# Reading an antibody interface on a thioredoxin family protein, one replacement at a time

The surface to be covered lies on a thioredoxin family protein from *Acinetobacter*. It combines short helical stretches with neighbouring loops, offering greasy patches, exposed backbone and a few acidic side chains. Thioredoxin-like proteins commonly use a pair of cysteines for redox chemistry, and this surface includes residues between and beside such a pair.

The binder is an antibody Fv, with heavy chain HC and light chain LC. Every structure and every binding outcome here is a model's prediction; no assay has tested them. Residues are numbered sequentially along each chain as shown, not by an antibody scheme.

Target sequence: FQKILAAAPADRAIVVDIYADWCVACQPIEHRILKAPEVQAALAPYYLIKLDLSHYDQSHEALLKQWNILGPPTYLFLNKQQQEIRSLRLTGAFSQQELLQQLGSLSKAKDSN

Starting binder sequence: VH: EVQLVESGGGLVQPGGSLRLSCAASGFTFRKYYMHWVRQAPGKGLEWVAVINPPTGVAAYADSVKGRFTISADTSKNTAYLQMNSLRAEDTAVYYCARDNPRRGIPFDYWGQGTLVTVSS VL: DIQMTQSPSSLSASVGDRVTITCRASQDIGDFLAWYQQKPGKAPKLLIYSANTLQSGVPSRFSGSGSGTDFTLTISSLQPEDFATYYCQQNKNFPWTFGQGTKVEIK

This is the structural model for those sequences.
Amino acid sequence: FQKILAAAPADRAIVVDIYADWCVACQPIEHRILKAPEVQAALAPYYLIKLDLSHYDQSHEALLKQWNILGPPTYLFLNKQQQEIRSLRLTGAFSQQELLQQLGSLSKAKDSN
Amino acid sequence: EVQLVESGGGLVQPGGSLRLSCAASGFTFRKYYMHWVRQAPGKGLEWVAVINPPTGVAAYADSVKGRFTISADTSKNTAYLQMNSLRAEDTAVYYCARDNPRRGIPFDYWGQGTLVTVSS
Amino acid sequence: DIQMTQSPSSLSASVGDRVTITCRASQDIGDFLAWYQQKPGKAPKLLIYSANTLQSGVPSRFSGSGSGTDFTLTISSLQPEDFATYYCQQNKNFPWTFGQGTKVEIK
């Protein structure tokens, strides 16, 4: 994950999508919500990182512990300095409207200058 | 067979502390989230806390944040609830319950509960 | 937080009656809803999850319906052992919240 963050563009905020194939609550998000044209438009200005926990292992457990993530589904919202805006985090299942609200809030957040 | 057995309840004064245990058997403990859910006498159910045992990552209801700490020991297949700064409104039967995140099945097994009474 | 509101708070019915209990969420929870039965002095028992999926070992007279914000538990033919309090619960997101309960009394 740290290598993926290091390779991310510096000029945009980051959305991290934590999911797994075995996660029932993830399925509406991955197959319906993310496919919606309105959501794709709202995500376009951001760098999307997808973290796949389908083959769950010790490195995934270390990541979840480090970032204090219970498990999938979880969405993290990082500013251009790769600092998480913790108040925006989505934990558990969420609706299209909830995701659009967080993306709107992320666009209004100034960089942590 | 799946079993959850709570222990550690009792009578305690306001401001006191108590530690509950939930001993689990009959399933792969590290693959389930463990929860505490409480029920005040004559009242409904209130979710209290959750833990993912192998990572120790936890979440809490606002009513107990800063006072209660959930933990787990995967080597003993046991979850714990450390309760500090107890108040009269914490008086309840405390249940532990498991949650299967892989199948999206909430609280499919519950323990029998342990009573915590907070009284002067 | 997602508020869950059950109706009615209590009801009385005869053996053989069709009983309907409703649950309303304060926001869209998809189908992330479970129903529990609790008898006096006992732990709750899972009846239904994912709004309409019957838990293993639960009699087929129990059924669930609904999605989004409005949900229903139905007991098609009430039996003496169904005297209990029933709770709905959302498992969409933390904090996981329960309805206030519906007490079913048999006349």

In the starting model, HC covers the target's E61 and the N68–L70 stretch. HC R30 forms a salt bridge with E61, while HC Y33 and HC V57 rest against L70. LC sits over A25, T91 and A93, largely through its third CDR loop. The starting design is our first current lead, and each mutant is compared with whichever design holds that place.

## 1. HC T55W + LC N93A

Are the replacements HC T55W and LC N93A, made together, harmful or helpful?

Harmful, apparently: the mutant is predicted to bind far worse, so the current lead stays. HC T55, in CDR-H2, rests against the target's E61, while LC N93, in CDR-L3, uses its side chain to hydrogen-bond to the backbone of T91. In the mutant, neither new residue has a reliably modelled placement. Tryptophan's bulk may be hard to fit, and alanine cannot make the asparagine's side-chain hydrogen bond, but the pair does not tell us which change matters more.

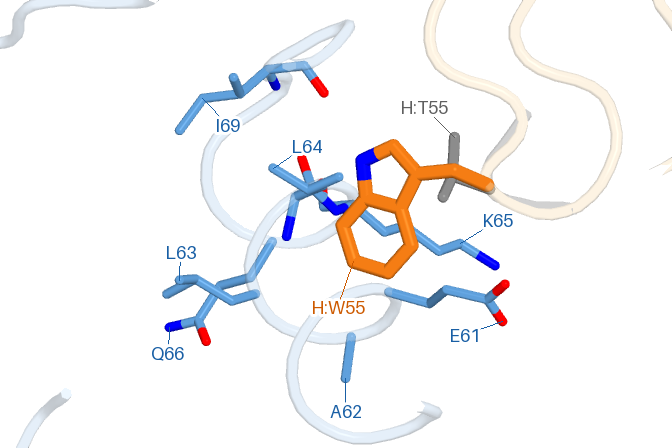
Close-up of HC T55W laid onto the earlier design's pose, with the old side chain gray, the new one orange and target residues including E61, L64 and K65 blue. Throughout, dashed lines are the polar contacts of just the one model drawn; a bond that most other predictions lack is treated as absent in the text.

## 2. HC P54Q

We are deciding which designs to keep, so may I ask whether HC P54Q should bind the target worse than the current lead?

Yes, far worse, by prediction, and the current lead is kept. HC P54 is a CDR-H2 residue lying against the target's E61. With glutamine there, the model no longer gives a trustworthy arrangement. Glutamine is polar where proline is compact and nonpolar, which may suit this spot poorly, although one lost contact hardly accounts for so large a drop.

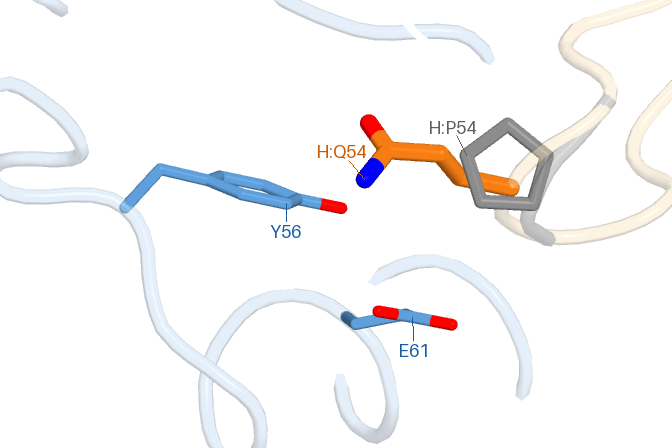
Close-up of HC P54Q near the target's Y56 and E61.

## 3. LC K92Y

Suppose we introduce LC K92Y. What happens to binding?

Predicted binding increases, and this mutant becomes the current lead. LC K92, in CDR-L3, touches A93 and forms a salt bridge with the target's E98. Tyrosine gives up that charge pairing but keeps the backbone-to-backbone hydrogen bond with A93. Its ring also reaches F94, and its side chain hydrogen-bonds to the backbone of F94 and S95. An aromatic, partly polar residue may simply suit this mixed surface better than a charged one.

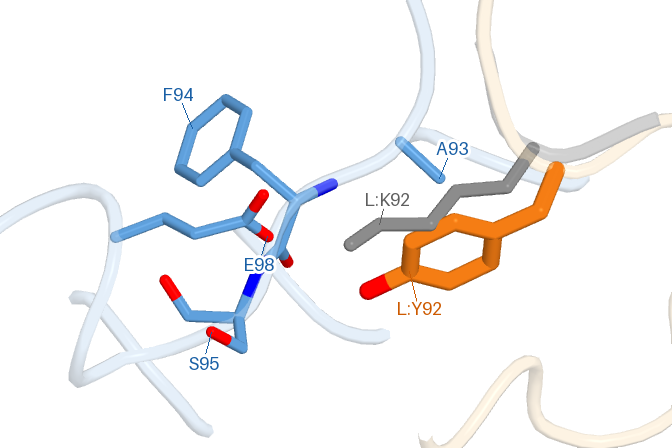
Close-up of LC K92Y with the target's A93, F94, S95 and E98.

## 4. LC Y92F + LC F94L

Now take LC Y92F and LC F94L together. Harmful or helpful?

Helpful, apparently: predicted binding improves again, and the double mutant is the new current lead. At LC 92, phenylalanine keeps the ring against A93 and F94, and the backbone hydrogen bond with A93, but loses the tyrosine's side-chain hydrogen bonds. At LC 94, also in CDR-L3, the smaller leucine makes only light contact with L70, where phenylalanine rested more fully. The contacts listed shrink while the prediction improves, so they do not explain the gain, nor can we yet divide it between the two replacements.

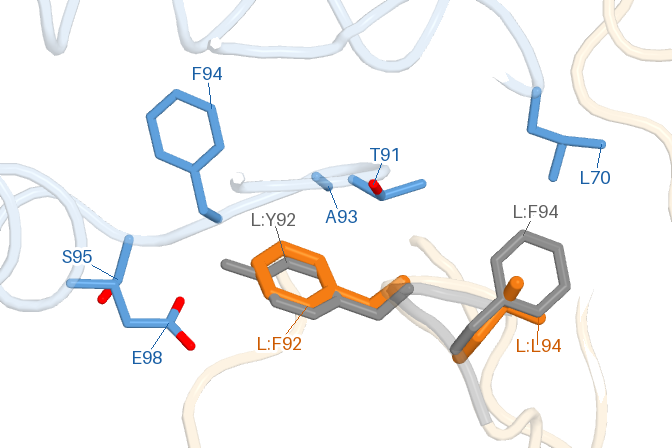
Close-up of LC Y92F and LC F94L with target residues including L70, T91, A93 and F94.

## 5. LC F92Y

With leucine kept at LC 94, should we expect LC F92Y to bind worse than the current lead?

Yes, worse, according to the model, so phenylalanine stays. Tyrosine recovers a side-chain hydrogen bond to the backbone of S95 and still lies against A93 and F94, yet the prediction falls. The contacts offer no clear reason. What this mutant does isolate is a preference at LC 92: beside L94, in this version of the binder, phenylalanine is favored over tyrosine.

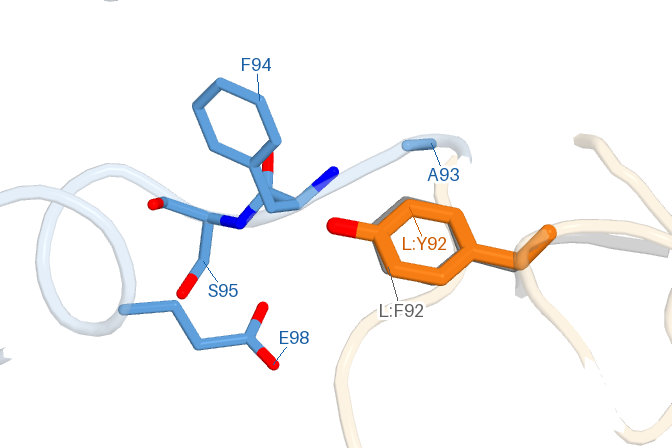
Close-up of LC F92Y with the target's A93, F94, S95 and E98.

## 6. LC F92N + LC N93S

Next we introduce LC F92N and LC N93S side by side. What happens to binding?

It decreases sharply in the prediction, and the current lead remains. LC N92 still hydrogen-bonds to A93 through its backbone and adds a side-chain hydrogen bond to the same residue's backbone, but the ring's contact with A93 and F94 is gone. LC 93 has only slight contact before and after. HC P54 also loses its contact with E61. Losing the aromatic surface at LC 92 is a likely contributor, though N93S came with it.

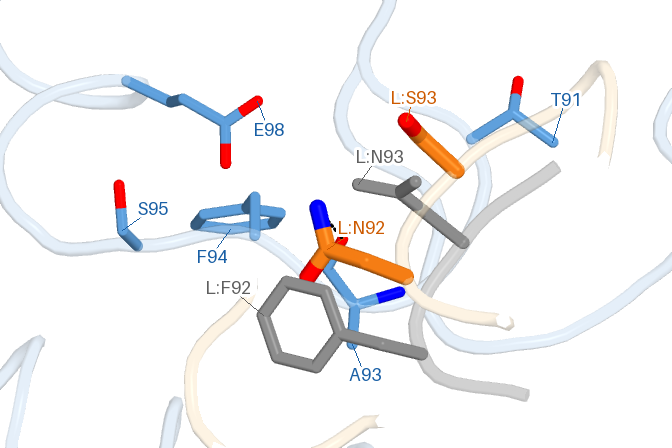
Close-up of LC F92N and LC N93S with target residues including T91, A93 and F94.

## 7. HC Y33D + HC R103V

Are HC Y33D and HC R103V harmful or helpful as a pair?

Harmful, apparently, with a large predicted loss; the current lead does not change. HC Y33, in CDR-H1, rests its ring on the target's L70 and hydrogen-bonds to that residue's backbone through its side chain. HC R103, in CDR-H3, only grazes V24. The mutant has no dependable modelled placement for either new residue. Swapping an aromatic ring for a small negative charge beside a leucine probably hurts, but R103V was not tested apart from it.

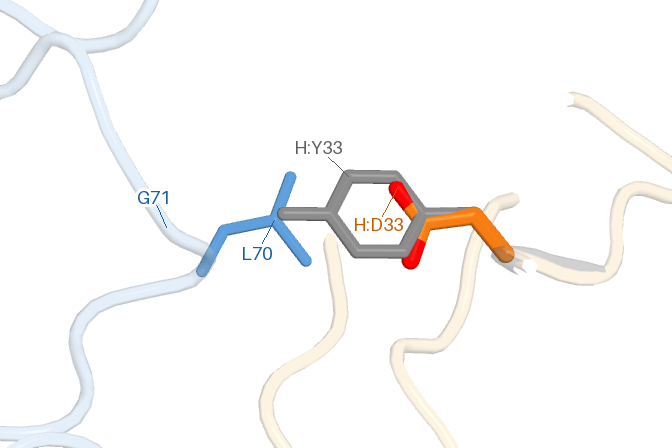
Close-up of HC Y33D laid onto the earlier design's pose, near the target's L70 and G71.

## 8. HC P101F + LC F32R

Would you keep a mutant carrying HC P101F and LC F32R, or should it bind worse than the current lead?

Keep it: it is predicted to bind better, and it becomes the current lead. HC P101, in CDR-H3, had slight contact with W22 and V24; phenylalanine there rests against the target's W22 and Y56. Nearby, HC R102 now touches Y56, and HC N52 hydrogen-bonds to it. In CDR-L1, LC R32 keeps V24 but loses A25, while LC F92 gives up its backbone hydrogen bond with A93 and its contact with F94. The added aromatic contact from F101 may outweigh these losses, though the two replacements are not separated.

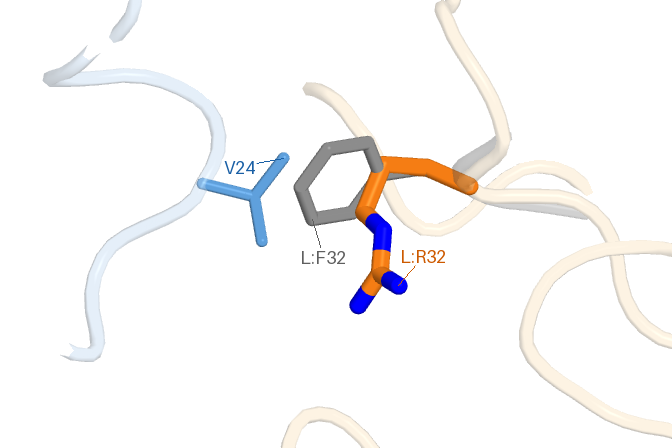
Close-up of LC F32R near the target's V24, with the old binder laid onto the new pose.

## 9. HC A59Y

We put tyrosine into CDR-H2 with HC A59Y. What happens to binding?

Predicted binding decreases by a large margin, so alanine stays in the current lead. HC A59 makes only slight contact with L70. Tyrosine gains contact with L70 and T91, but HC N52 loses its hydrogen bond to Y56, and HC F101 and HC R102 both lose their contact with that residue. The larger side chain may gain its own contacts at the expense of its neighbours'.

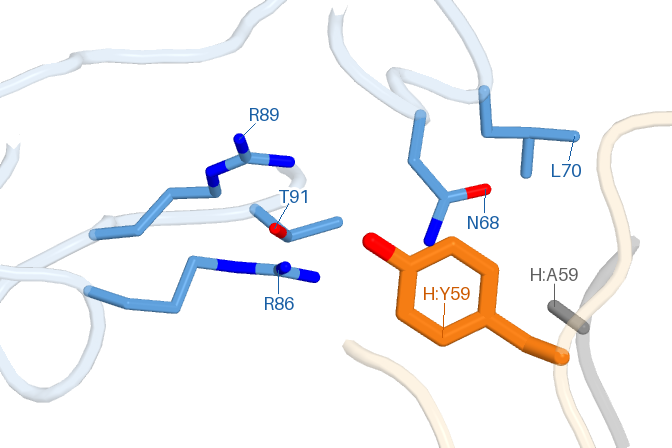
Close-up of HC A59Y with target residues including N68, L70 and T91.

## 10. HC V57R

Is HC V57R harmful or helpful?

Harmful, apparently: the predicted loss is large, and the current lead holds. HC V57, also in CDR-H2, rests against the target's N68, I69 and L70. Once arginine replaces it, the model offers no reliable position for the new side chain. A long, charged residue is probably a poor substitute for a compact greasy one against I69 and L70.

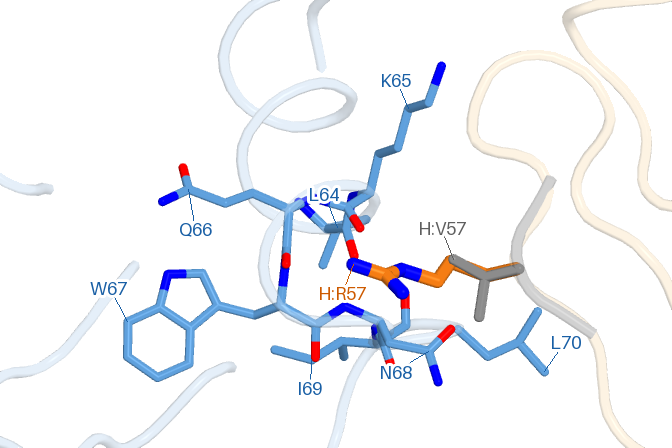
Close-up of HC V57R laid onto the earlier design's pose, with target residues including N68, I69 and L70.

## 11. HC T55V + LC R32Y

Before choosing what to keep, we ask about HC T55V plus LC R32Y. Should this mutant bind worse than the current lead?

Yes, far worse, by prediction; the current lead is retained. Yet HC V55 keeps E61 and K65 and adds L64, while LC Y32 keeps V24, adds P28 and hydrogen-bonds through its side chain to the V24 backbone. HC N52 gains a hydrogen bond to the backbone of L70, and HC F101 loses Y56. That one loss hardly explains the size of the fall, and neither replacement can be blamed alone.

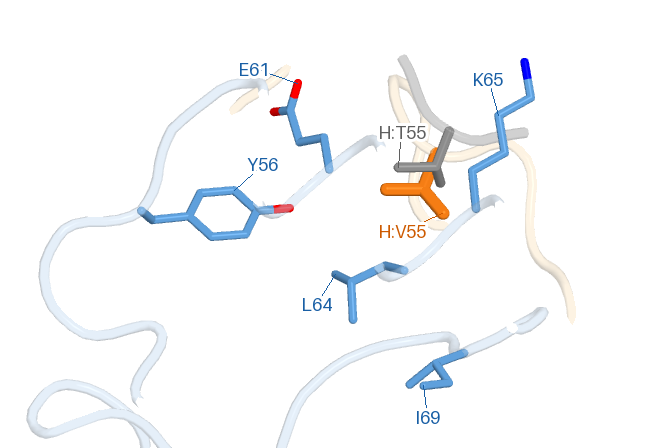
Close-up of HC T55V with target residues including E61, L64 and K65.

## 12. HC F107L + LC F92Y

Here HC F107L joins LC F92Y, a replacement we have met before. What happens to binding?

It stays about where it was in the prediction, and the current lead is unchanged. HC 107, in CDR-H3, has no steady contact with the target before or after. LC Y92 keeps A93 but loses A25, and HC F101 loses Y56. Tyrosine at LC 92 no longer shows the clear cost seen earlier, but the surrounding binder has changed and F107L is present too.

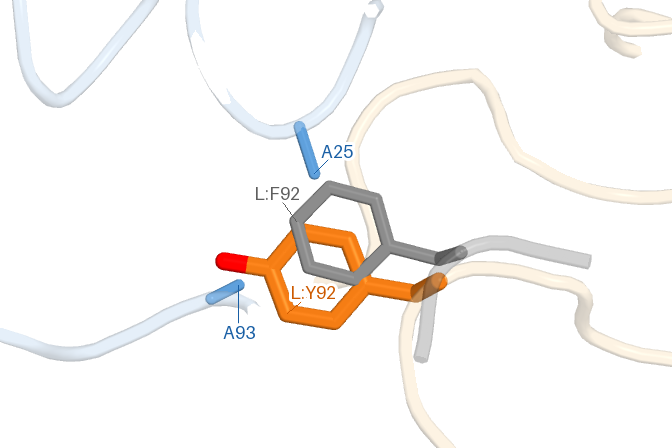
Close-up of LC F92Y with the target's A25 and A93.

## 13. HC A59Y + HC R102K

Tyrosine returns at HC 59, now with HC R102K. Harmful or helpful?

Harmful, apparently, and by a wide predicted margin; the current lead stays. HC R102, in CDR-H3, touches W22 and Y56 in the lead. In the mutant, neither Y59 nor K102 is placed reliably. A59Y alone already brought a large loss, so it may account for much of this one; whether lysine adds to the damage is unresolved.

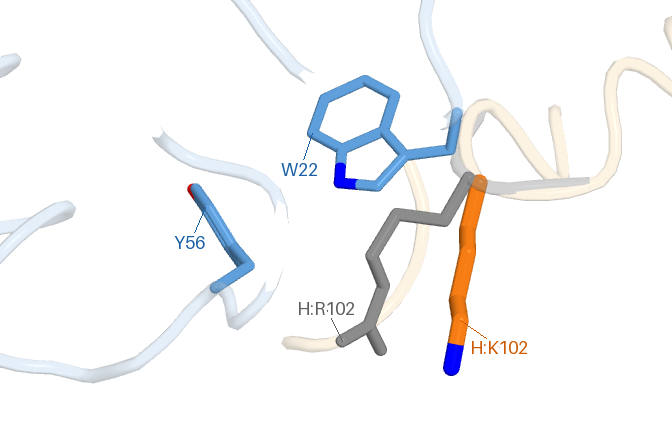
Close-up of HC R102K laid onto the earlier design's pose, near the target's W22 and Y56.

## 14. LC F92Y + LC P95R

May I ask whether LC F92Y together with LC P95R should bind worse than the current lead?

No, it is predicted to bind better, and it takes over as the current lead. LC Y92 restores the backbone hydrogen bond with A93, touches A93 and F94, and adds a side-chain hydrogen bond to the backbone of F94. LC R32 gains A25, and LC L94 settles against L70 and T91. Against that, HC F101 loses Y56 and LC N93 loses a hydrogen bond to the A93 backbone. LC 95, in CDR-L3, has no steady target contact either way, so any part played by arginine is not visible in the contacts.

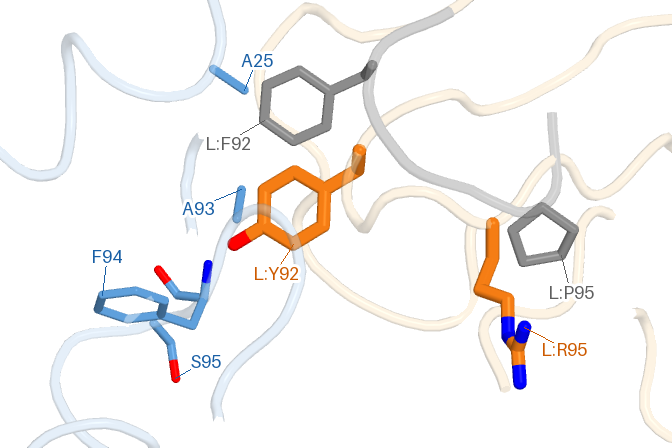
Close-up of LC F92Y and LC P95R with the target's A25, A93, F94 and S95.

## 15. HC F107L + LC R32L

We introduce HC F107L and LC R32L together. What happens to binding?

Predicted binding stays put, and the current lead with it. LC L32 touches V24 and A25 just as arginine does, and HC 107 still makes no steady contact with the target. LC L94 loses L70, without a visible penalty. Leucine's nonpolar side chain may serve well enough beside V24 and A25.

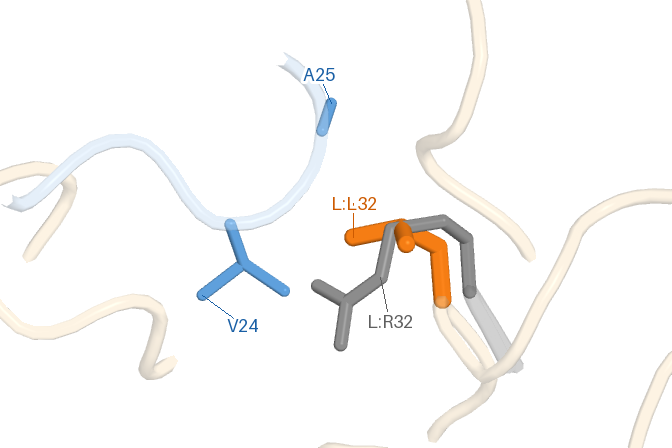
Close-up of LC R32L with the target's V24 and A25.

## 16. LC R32L

And LC R32L by itself: harmful or helpful?

Neither, apparently: the prediction is about level with the current lead, which is kept. Both side chains touch the target's V24 and A25. This suggests that arginine's charge is not essential at LC 32.

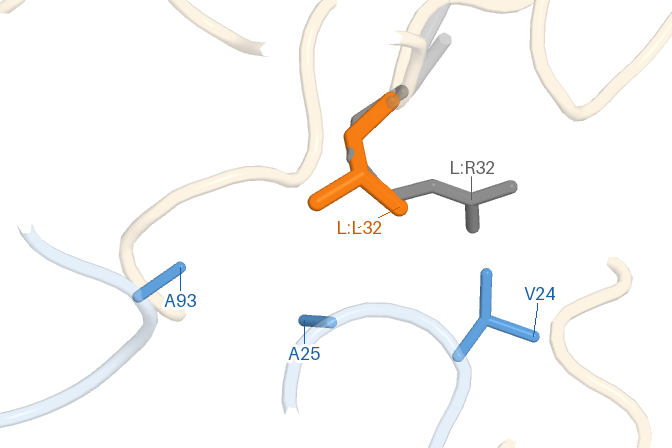
Close-up of LC R32L with the target's V24, A25 and A93.

## The overall best and what this target wants

The best design overall is the mutant that introduced LC F92Y + LC P95R. It differs from the start by HC P101F and LC F32R, K92Y, F94L and P95R, and is predicted to bind far better.

Final binder sequence: VH: EVQLVESGGGLVQPGGSLRLSCAASGFTFRKYYMHWVRQAPGKGLEWVAVINPPTGVAAYADSVKGRFTISADTSKNTAYLQMNSLRAEDTAVYYCARDNFRRGIPFDYWGQGTLVTVSS VL: DIQMTQSPSSLSASVGDRVTITCRASQDIGDRLAWYQQKPGKAPKLLIYSANTLQSGVPSRFSGSGSGTDFTLTISSLQPEDFATYYCQQNYNLRWTFGQGTKVEIK

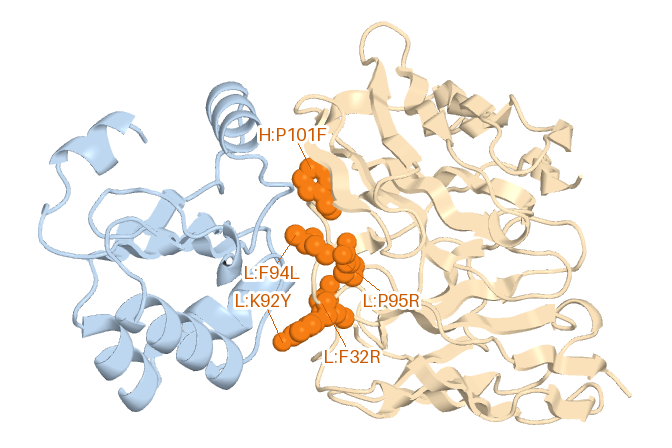
The whole final complex, with the target pale blue, the binder pale orange and the side chains that differ from the start shown as orange spheres.

On the heavy chain, the predictions favor a compact nonpolar residue at HC 57, against N68, I69 and L70, and disfavor arginine there. They favor proline at HC 54 over glutamine, and a small residue at HC 59, where tyrosine fails alone and in company. Keeping the aromatic Y33 beside L70 looks wise, though its aspartate replacement was never tested alone. Threonine at HC 55 is also the cautious choice, since tryptophan and valine both appeared in losing pairs.

An aromatic at HC 101 may help by covering W22, and HC R102 touches both W22 and Y56. HC R30 pairs with E61, and HC N52 hydrogen-bonds to Y56; neither was varied, so their importance is only suggested by the contacts.

On the light chain, the predictions favor an aromatic at LC 92, beside A93 and F94. The choice between tyrosine and phenylalanine depends on the rest of the binder, while asparagine appeared only in a losing pair. Leucine at LC 94 is compatible with the best design, but its own effect is unproven, as is that of arginine at LC 95. LC 32 accepts arginine or leucine beside V24 and A25.

The broad lesson is to match greasy patches with well-fitting nonpolar or aromatic side chains, and to avoid forcing bulk or charge into CDR-H2. New contacts alone do not guarantee a better prediction.